Fitting a helical minibinder to the strands of LptE

A flat stretch of β-sheet offers a binder no deep pocket. At this site on the LPS-assembly lipoprotein LptE from Luteimonas, small hydrophobic side chains lay among polar and charged ones, so a binder had to cover greasy surface without stranding a charge or a hydrogen-bonding group. Every structure and outcome here was a computed prediction, and none was measured at the bench.

Target sequence: MPGRVPLARPRALGQTSPMKRLPTAFVAACLLLLSACGFQLRDALVLPTGLEEVRVTATDPYSPLAQSLERALVQAGADVVGADDRRRVASLNVLSERWADRPLSIDQFARAQEFTMQYAVVFSLTDANGDVLVPQQVVEMGRDYIAPPQDATGTATERELLTREMQREMTASILRRIDAASRDVRSP

Starting binder, 65 residues: DSYYYNYMRNSFEQFAEEYGGIDPETEEEFLELFEEYKDADDQEAFDKFFSKFMDIKWRYEEENQ

Here is the predicted structure of the unmutated complex.
Amino acid sequence: MPGRVPLARPRALGQTSPMKRLPTAFVAACLLLLSACGFQLRDALVLPTGLEEVRVTATDPYSPLAQSLERALVQAGADVVGADDRRRVASLNVLSERWADRPLSIDQFARAQEFTMQYAVVFSLTDANGDVLVPQQVVEMGRDYIAPPQDATGTATERELLTREMQREMTASILRRIDAASRDVRSP
Amino acid sequence: DSYYYNYMRNSFEQFAEEYGGIDPETEEEFLELFEEYKDADDQEAFDKFFSKFMDIKWRYEEENQ
Repeated sequence: MPGRVPLARPRALGQTSPMKRLPTAFVAACLLLLSACGFQLRDALVLPTGLEEVRVTATDPYSPLAQSLERALVQAGADVVGADDRRRVASLNVLSERWADRPLSIDQFARAQEFTMQYAVVFSLTDANGDVLVPQQVVEMGRDYIAPPQDATGTATERELLTREMQREMTASILRRIDAASRDVRSP
Repeated sequence: DSYYYNYMRNSFEQFAEEYGGIDPETEEEFLELFEEYKDADDQEAFDKFFSKFMDIKWRYEEENQ
């Protein structure tokens, strides 16, 4: 057994050249597809002409959603007027807001409750003359969470964080719908 | 009928159509709700109407998803 030459696998290097070209082309194709998806606009909010001045109206003007909408409109470049201001301006109307917290599955394991927190808002947008810019529509969302009975403090903290996240998402969703409507200026 | 009431009724019709029709018991719950709030004309009534509407809708979706 003196010939220990069979471990010469230098020919395998020749095979790697074709395989390198093939995997490289596949990886390049995948990266191109990912880049095409990545050109989506992230958070560029462009308010329509006629929303330079706007009022947010809600049943509770101090609700976290109403305040979040006002802040987001200011950040997008709007002049948000207060409820006591008598100027005729566009109005973002939060017509109704509903939270619900429901069990998803009640198991007889004596623990664990999976819940869904649900959130729905009816809004509309009107211009300074009262004409409809965005007709009434509902935005709704849900998030699941686990509420162990023995950890009431941890559950309360998680629910508070979830509520804040859902309100931010609701704010962003409403503003995206307003932005989409403004881009269709020729179809009101 | 208010614009809000008509909006909610149209939303019910679209919802029922998405399910190819809904069961008679759930349909009756919506119809009773619409009758209860038929003449609603203030914001507090609209908020209650919306809340009850969404509660029925979300319960139905959970049971049929």

The binder met the sheet with helices 1 and 3. From helix 3, Phe50 and Trp58 lay across the strands, while Asp55, Lys57 and Glu62 formed salt bridges with the target's Arg98, Glu140 and Arg102, respectively. Each mutant was made from the best design so far and compared with it, and all mutations were in the binder.

S51K, in helix 3, underperformed the starting design in silico. Ser51 had rested against the target's Arg98, whereas the lysine mutant could not be placed reliably on the target. A long, positive side chain beside an arginine probably brought crowding and repulsion.

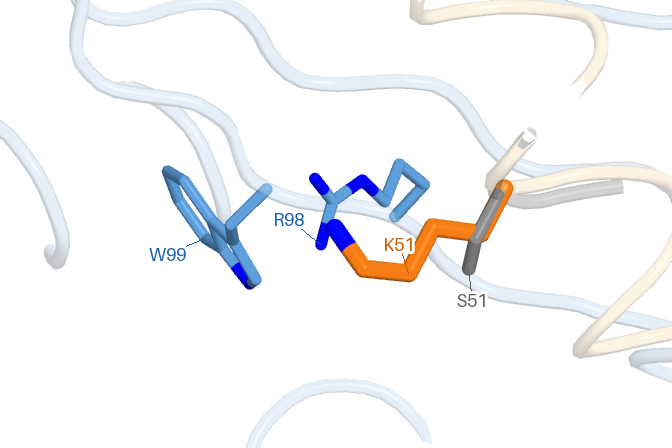
S51K overlaid on the earlier pose near target Arg98 and Trp99, with the old side chain gray, the new one orange and target residues blue, as in all close-ups. In every panel, a dashed line is a polar contact in that particular model; some don't hold up in repeat predictions, and the text doesn't count them.

R59K, also in helix 3, came out about level in silico and was not kept. Arg59 had no consistent contact with the target, and lysine preserved its charge. The mutant's position on the target was uncertain, so little more could be inferred.

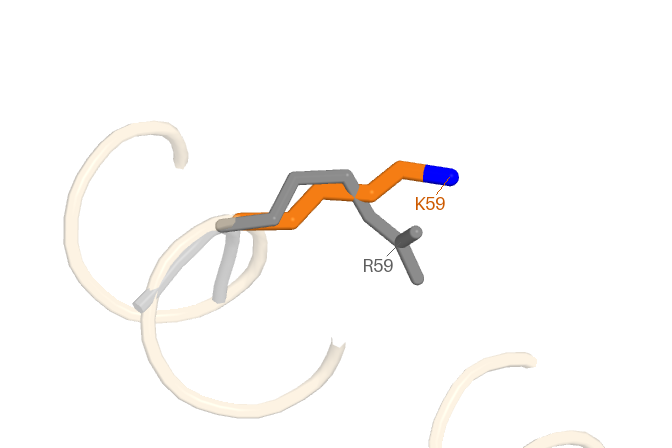
R59K overlaid on the earlier pose, with no target residue close enough to draw.

F46L outperformed the starting design in silico and became the best design so far. Phe46, in helix 3, had only grazed the target's Ser96, and leucine made no lasting contact, but the binder shifted. Its Tyr7 gave up packing on Gln137 and a hydrogen bond to the Val138 backbone, instead packing on Leu95 and hydrogen-bonding to Ser96 and, through its own backbone, Gln136. The binder's Tyr3 left Gln136. The benefit therefore seemed indirect, with the smaller side chain perhaps letting the helices settle differently.

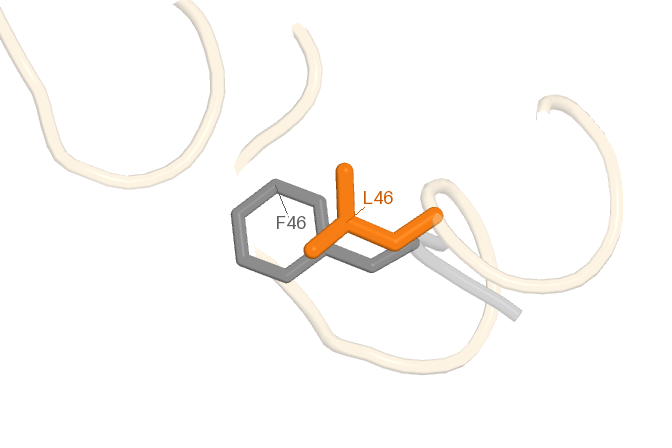
F46L, with no target residue close enough to draw.

With Y3W, in helix 1, the design underperformed by a wide margin in silico. Tyr3 had only brushed the target's Leu95, and the tryptophan mutant had no dependable pose. The larger ring may have been hard to accommodate, though so slight a contact did not explain so large a loss.

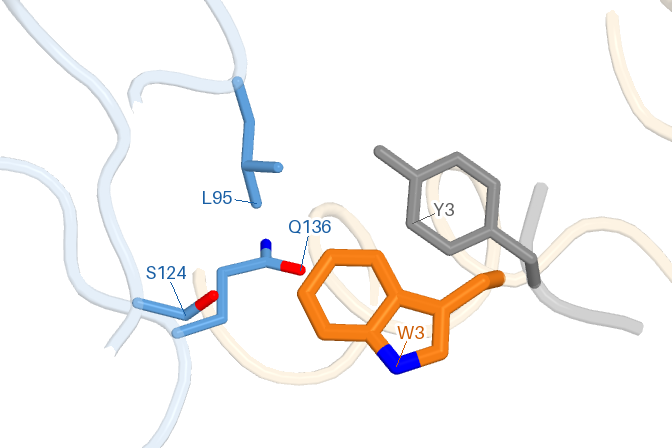
Y3W overlaid on the earlier pose near target Leu95, Ser124 and Gln136.

The next mutant combined G20P and S51G, and it outperformed the best design so far in silico. Position 20, in a loop, made no steady target contact as either residue. Glycine at 51 lost the serine's packing and side-chain hydrogen bond with the target's Arg98 but kept a backbone hydrogen bond to it, and the binder's Met54 gained packing on Val138. Proline may have stiffened the loop, or glycine may have left the arginine more room, in keeping with the lysine result. Neither was tested alone, and both were carried forward.

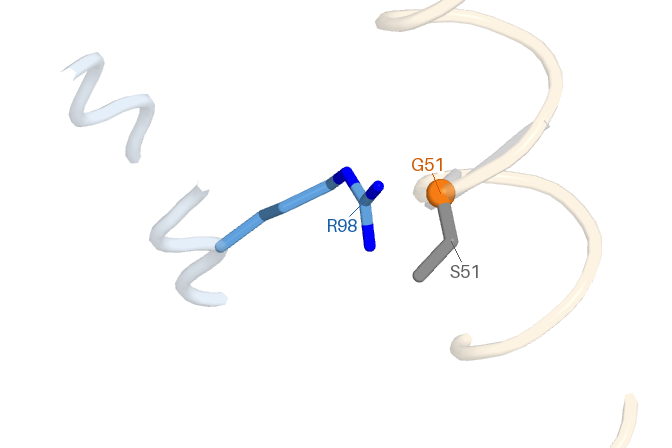
S51G beside target Arg98.

Y7P, in helix 1, heavily underperformed in silico. Tyr7 had packed on the target's Leu95, Val122 and Gln136 and hydrogen-bonded to Ser96 and Gln136. Proline kept only the packing on Gln136, the binder moved, and its Gln14 lost hold of Gln137 and Val138. Proline has neither tyrosine's reach nor a backbone NH, so it probably both emptied this patch and disturbed the helix.

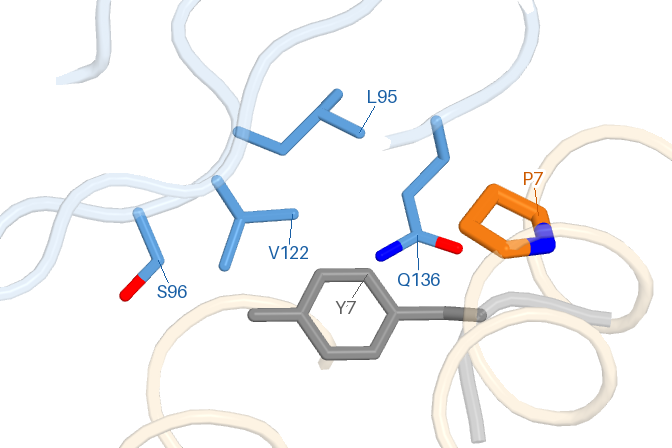
Y7P among target Leu95, Ser96, Val122 and Gln136.

Together, Q43H and W58L in helix 3 also underperformed badly in silico, leaving no credible pose. Gln43 had hydrogen-bonded to the backbone of the target's Leu95. Trp58 had covered Arg98, Ala100, Gln118 and Ala120 and hydrogen-bonded to Glu140. Leucine lacks the indole's breadth and its NH donor, and histidine may not reach as glutamine does, but the loss could not be divided between them.

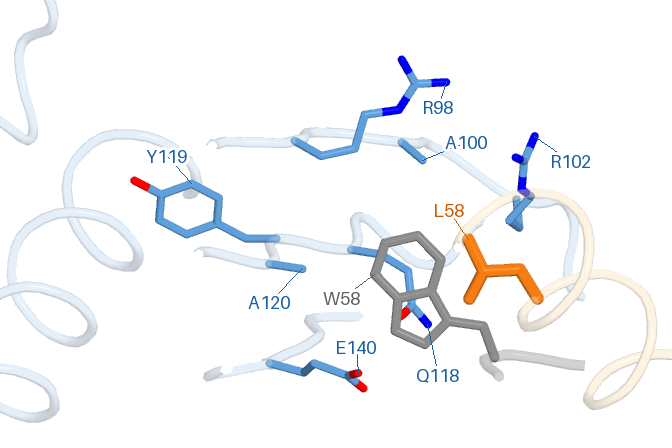
W58L among target Arg98, Ala100, Arg102, Gln118, Tyr119, Ala120 and Glu140.

Pairing Y7P with E62A gave a mutant that greatly underperformed in silico. Proline again retained only packing on the target's Gln136, and the binder's Gln14 again lost its contacts. In helix 3, alanine gave up the salt bridge from Glu62 to the target's Arg102, although the binder's Trp58 gained packing on Tyr119. Since Y7P alone had caused a large drop, the value of that salt bridge remained unknown.

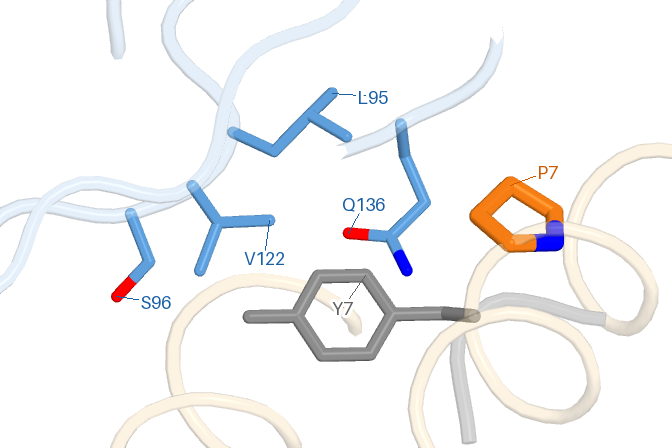
Y7P, from the double mutant, among target Leu95, Ser96, Val122 and Gln136.

Q43E on its own underperformed sharply in silico. The hydrogen bond from Gln43 to the target's Leu95 backbone gave way to an uncertain pose. Glutamate has nearly the shape of glutamine but carries a negative charge and cannot donate a hydrogen bond, which suggested that the neutral amide mattered here.

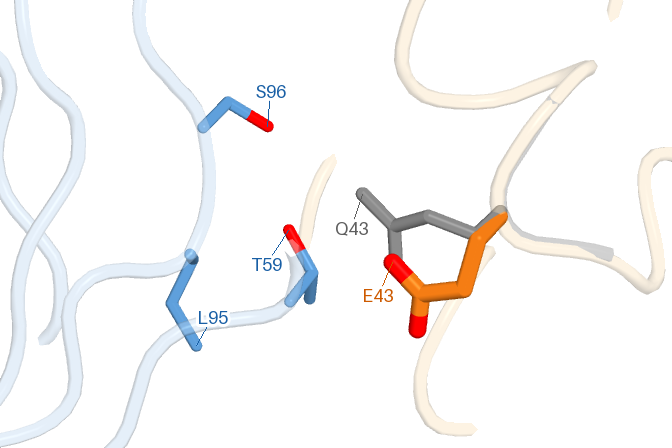
Q43E overlaid on the earlier pose near target Thr59, Leu95 and Ser96.

In silico, S11H in helix 1 underperformed severely. Ser11 had hydrogen-bonded to the target's Gln136, and with histidine no convincing complex emerged. The imidazole was plausibly too bulky or too polar for the space near the target's Val122 and Val138.

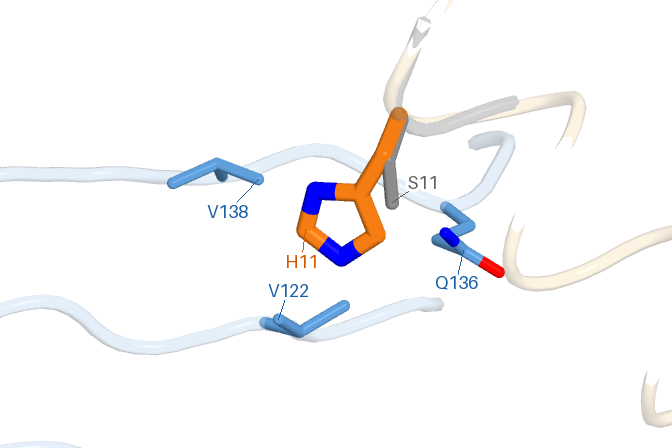
S11H overlaid on the earlier pose near target Val122, Gln136 and Val138.

A mutant carrying Y7V and R9M, both in helix 1, strongly underperformed in silico. Valine kept the packing and backbone hydrogen bond with the target's Gln136 but no longer reached Leu95, Ser96 or Val122. Position 9 had no regular target contact before or after. The binder's Gln14 traded Gln137 and Val138 for the Gln136 backbone, and its Phe50 picked up Leu95. Loss of the tyrosine was the likelier cause, though R9M could not be ruled out.

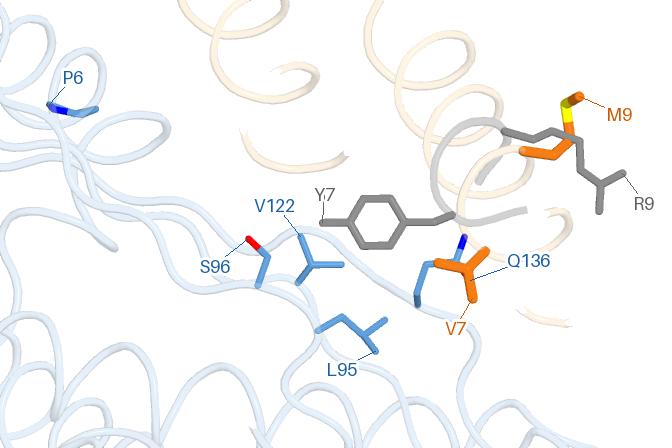
Y7V and R9M with target Pro6, Leu95, Ser96, Val122 and Gln136.

The charge reversal K57E, in helix 3, underperformed markedly in silico. Lys57 had formed a salt bridge with the target's Glu140, and the mutant found no trustworthy pose. The binder's Glu61 already sat near Glu140, so the mutation probably replaced an attraction with a cluster of repelling carboxylates.

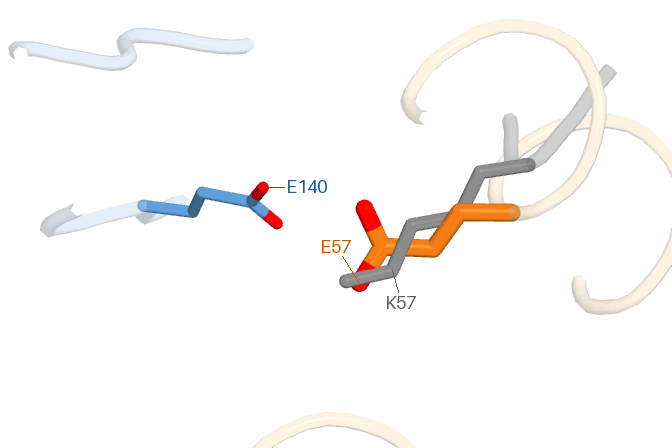
K57E beside target Glu140.

F50Q with K57M underperformed by a long way in silico, and the binder's placement became unclear. Phe50 had spanned the target's Ser96, Arg98, Ala120, Val122 and Val138. Glutamine would put a polar amide on that largely hydrophobic patch, while methionine could not pair with Glu140 as Lys57 had. Either could have been responsible.

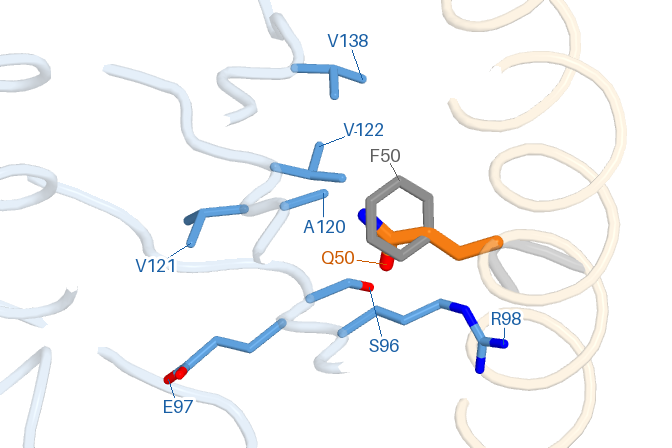
F50Q overlaid on the earlier pose near target Ser96, Glu97, Arg98, Ala120, Val121, Val122 and Val138.

Y7V combined with E61F likewise underperformed steeply in silico, with no reliable pose. Phenylalanine in helix 3 removed a negative charge near the target's Glu140, which might have been expected to help, but valine removed the tyrosine ring that had reached Leu95 and Val122. The effect of E61F alone could not be read.

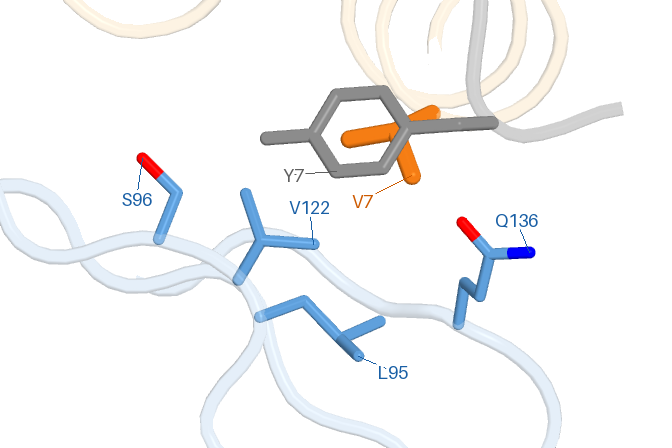
Y7V among target Leu95, Ser96, Val122 and Gln136.

S11V far outperformed the best design so far in silico and was carried forward. Position 11 exchanged its hydrogen bond to the target's Gln136 for packing on Val138, and the binder's Trp58 gained packing on Arg102. Lost along the way were the contacts of the binder's Asn10 with Gln136, Gly51 with Arg98 and Met54 with Val138. Set beside the histidine result, this suggested that the space suited a compact hydrophobic group, and that filling it was worth more than the serine's hydrogen bond.

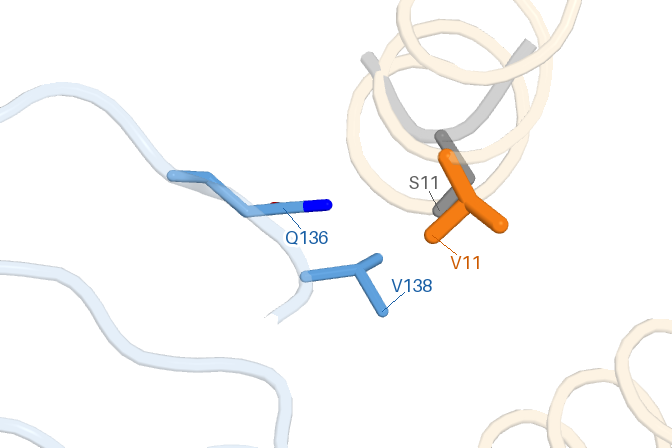
S11V beside target Gln136 and Val138.

R59K, made in this new background, performed about the same in silico and was left out. Arginine and lysine each just skimmed the target's Arg102, as befitted a conservative mutation at the rim of the interface.

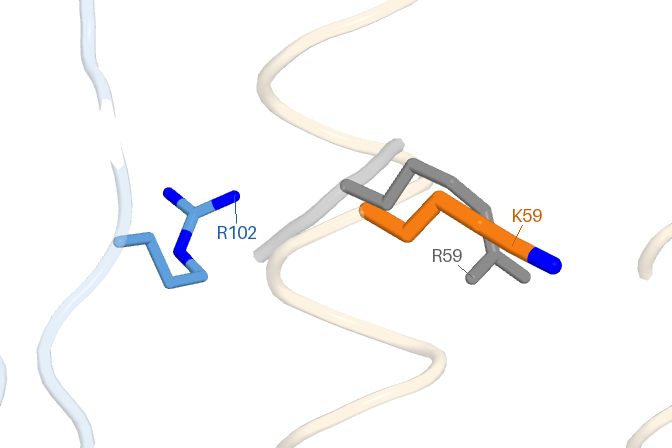
R59K beside target Arg102.

F50Y together with E61Q underperformed drastically in silico, and the pose was no longer well defined. Tyrosine added a hydroxyl to the ring that had covered the target's Ala120, Val122 and Val138, where it may have lacked room or a partner. Glutamine neutralized the binder's Glu61 near Glu140. The hydroxyl seemed the more likely cause, but neither mutation was isolated.

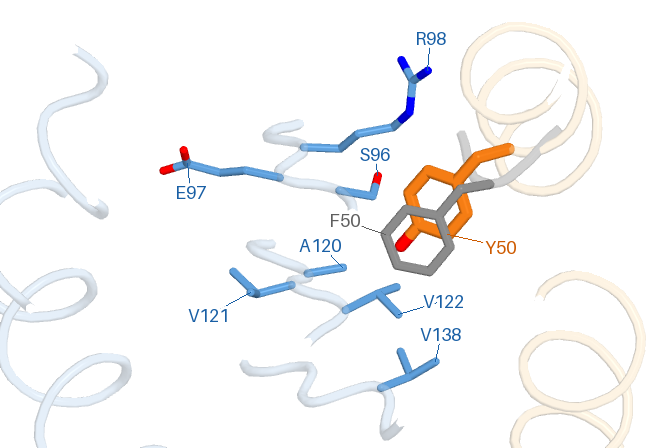
F50Y overlaid on the earlier pose near target Ser96, Glu97, Arg98, Ala120, Val121, Val122 and Val138.

The best design overall carried S11V, G20P, F46L and S51G. It far outperformed the starting design in silico, and its interface was predicted with confidence.

Final binder: DSYYYNYMRNVFEQFAEEYPGIDPETEEEFLELFEEYKDADDQEALDKFFGKFMDIKWRYEEENQ

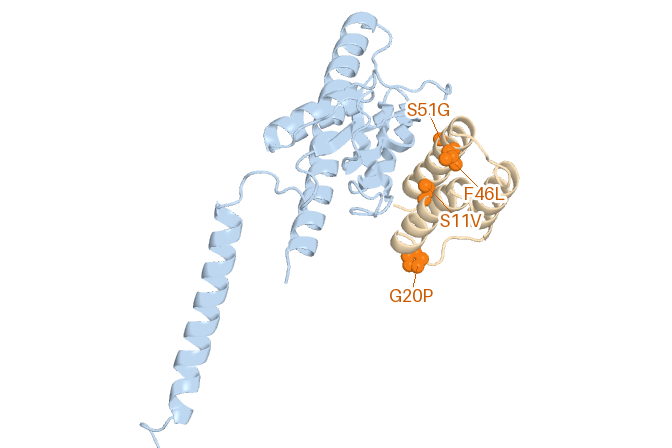
The final complex, with the target pale blue, the binder pale orange and the side chains that differ from the start as orange spheres.

The predictions favored a hydrophobic center bordered by well-matched polar groups. In binder helix 1, that meant tyrosine at 7, reaching the target's Leu95, Ser96 and Val122, and a small hydrophobic residue at 11 against Val138, with Gln14 bonded to the Val138 backbone. In helix 3, they favored a neutral amide at 43 for the Leu95 backbone, leucine over phenylalanine at 46, and a positive charge at 57 opposite Glu140. Phe50 and Trp58 provided the broadest packing and appeared worth keeping, although they were only mutated in pairs. The binder's Asp55 and Glu62 complemented Arg98 and Arg102, but their separate worth was not established.

The predictions disfavored tryptophan at binder position 3, proline and probably valine at 7, histidine at 11, lysine at 51 beside the target's Arg98, and glutamate at 43 or 57. More tentatively, they argued against polar groups at 50 and a smaller side chain at 58.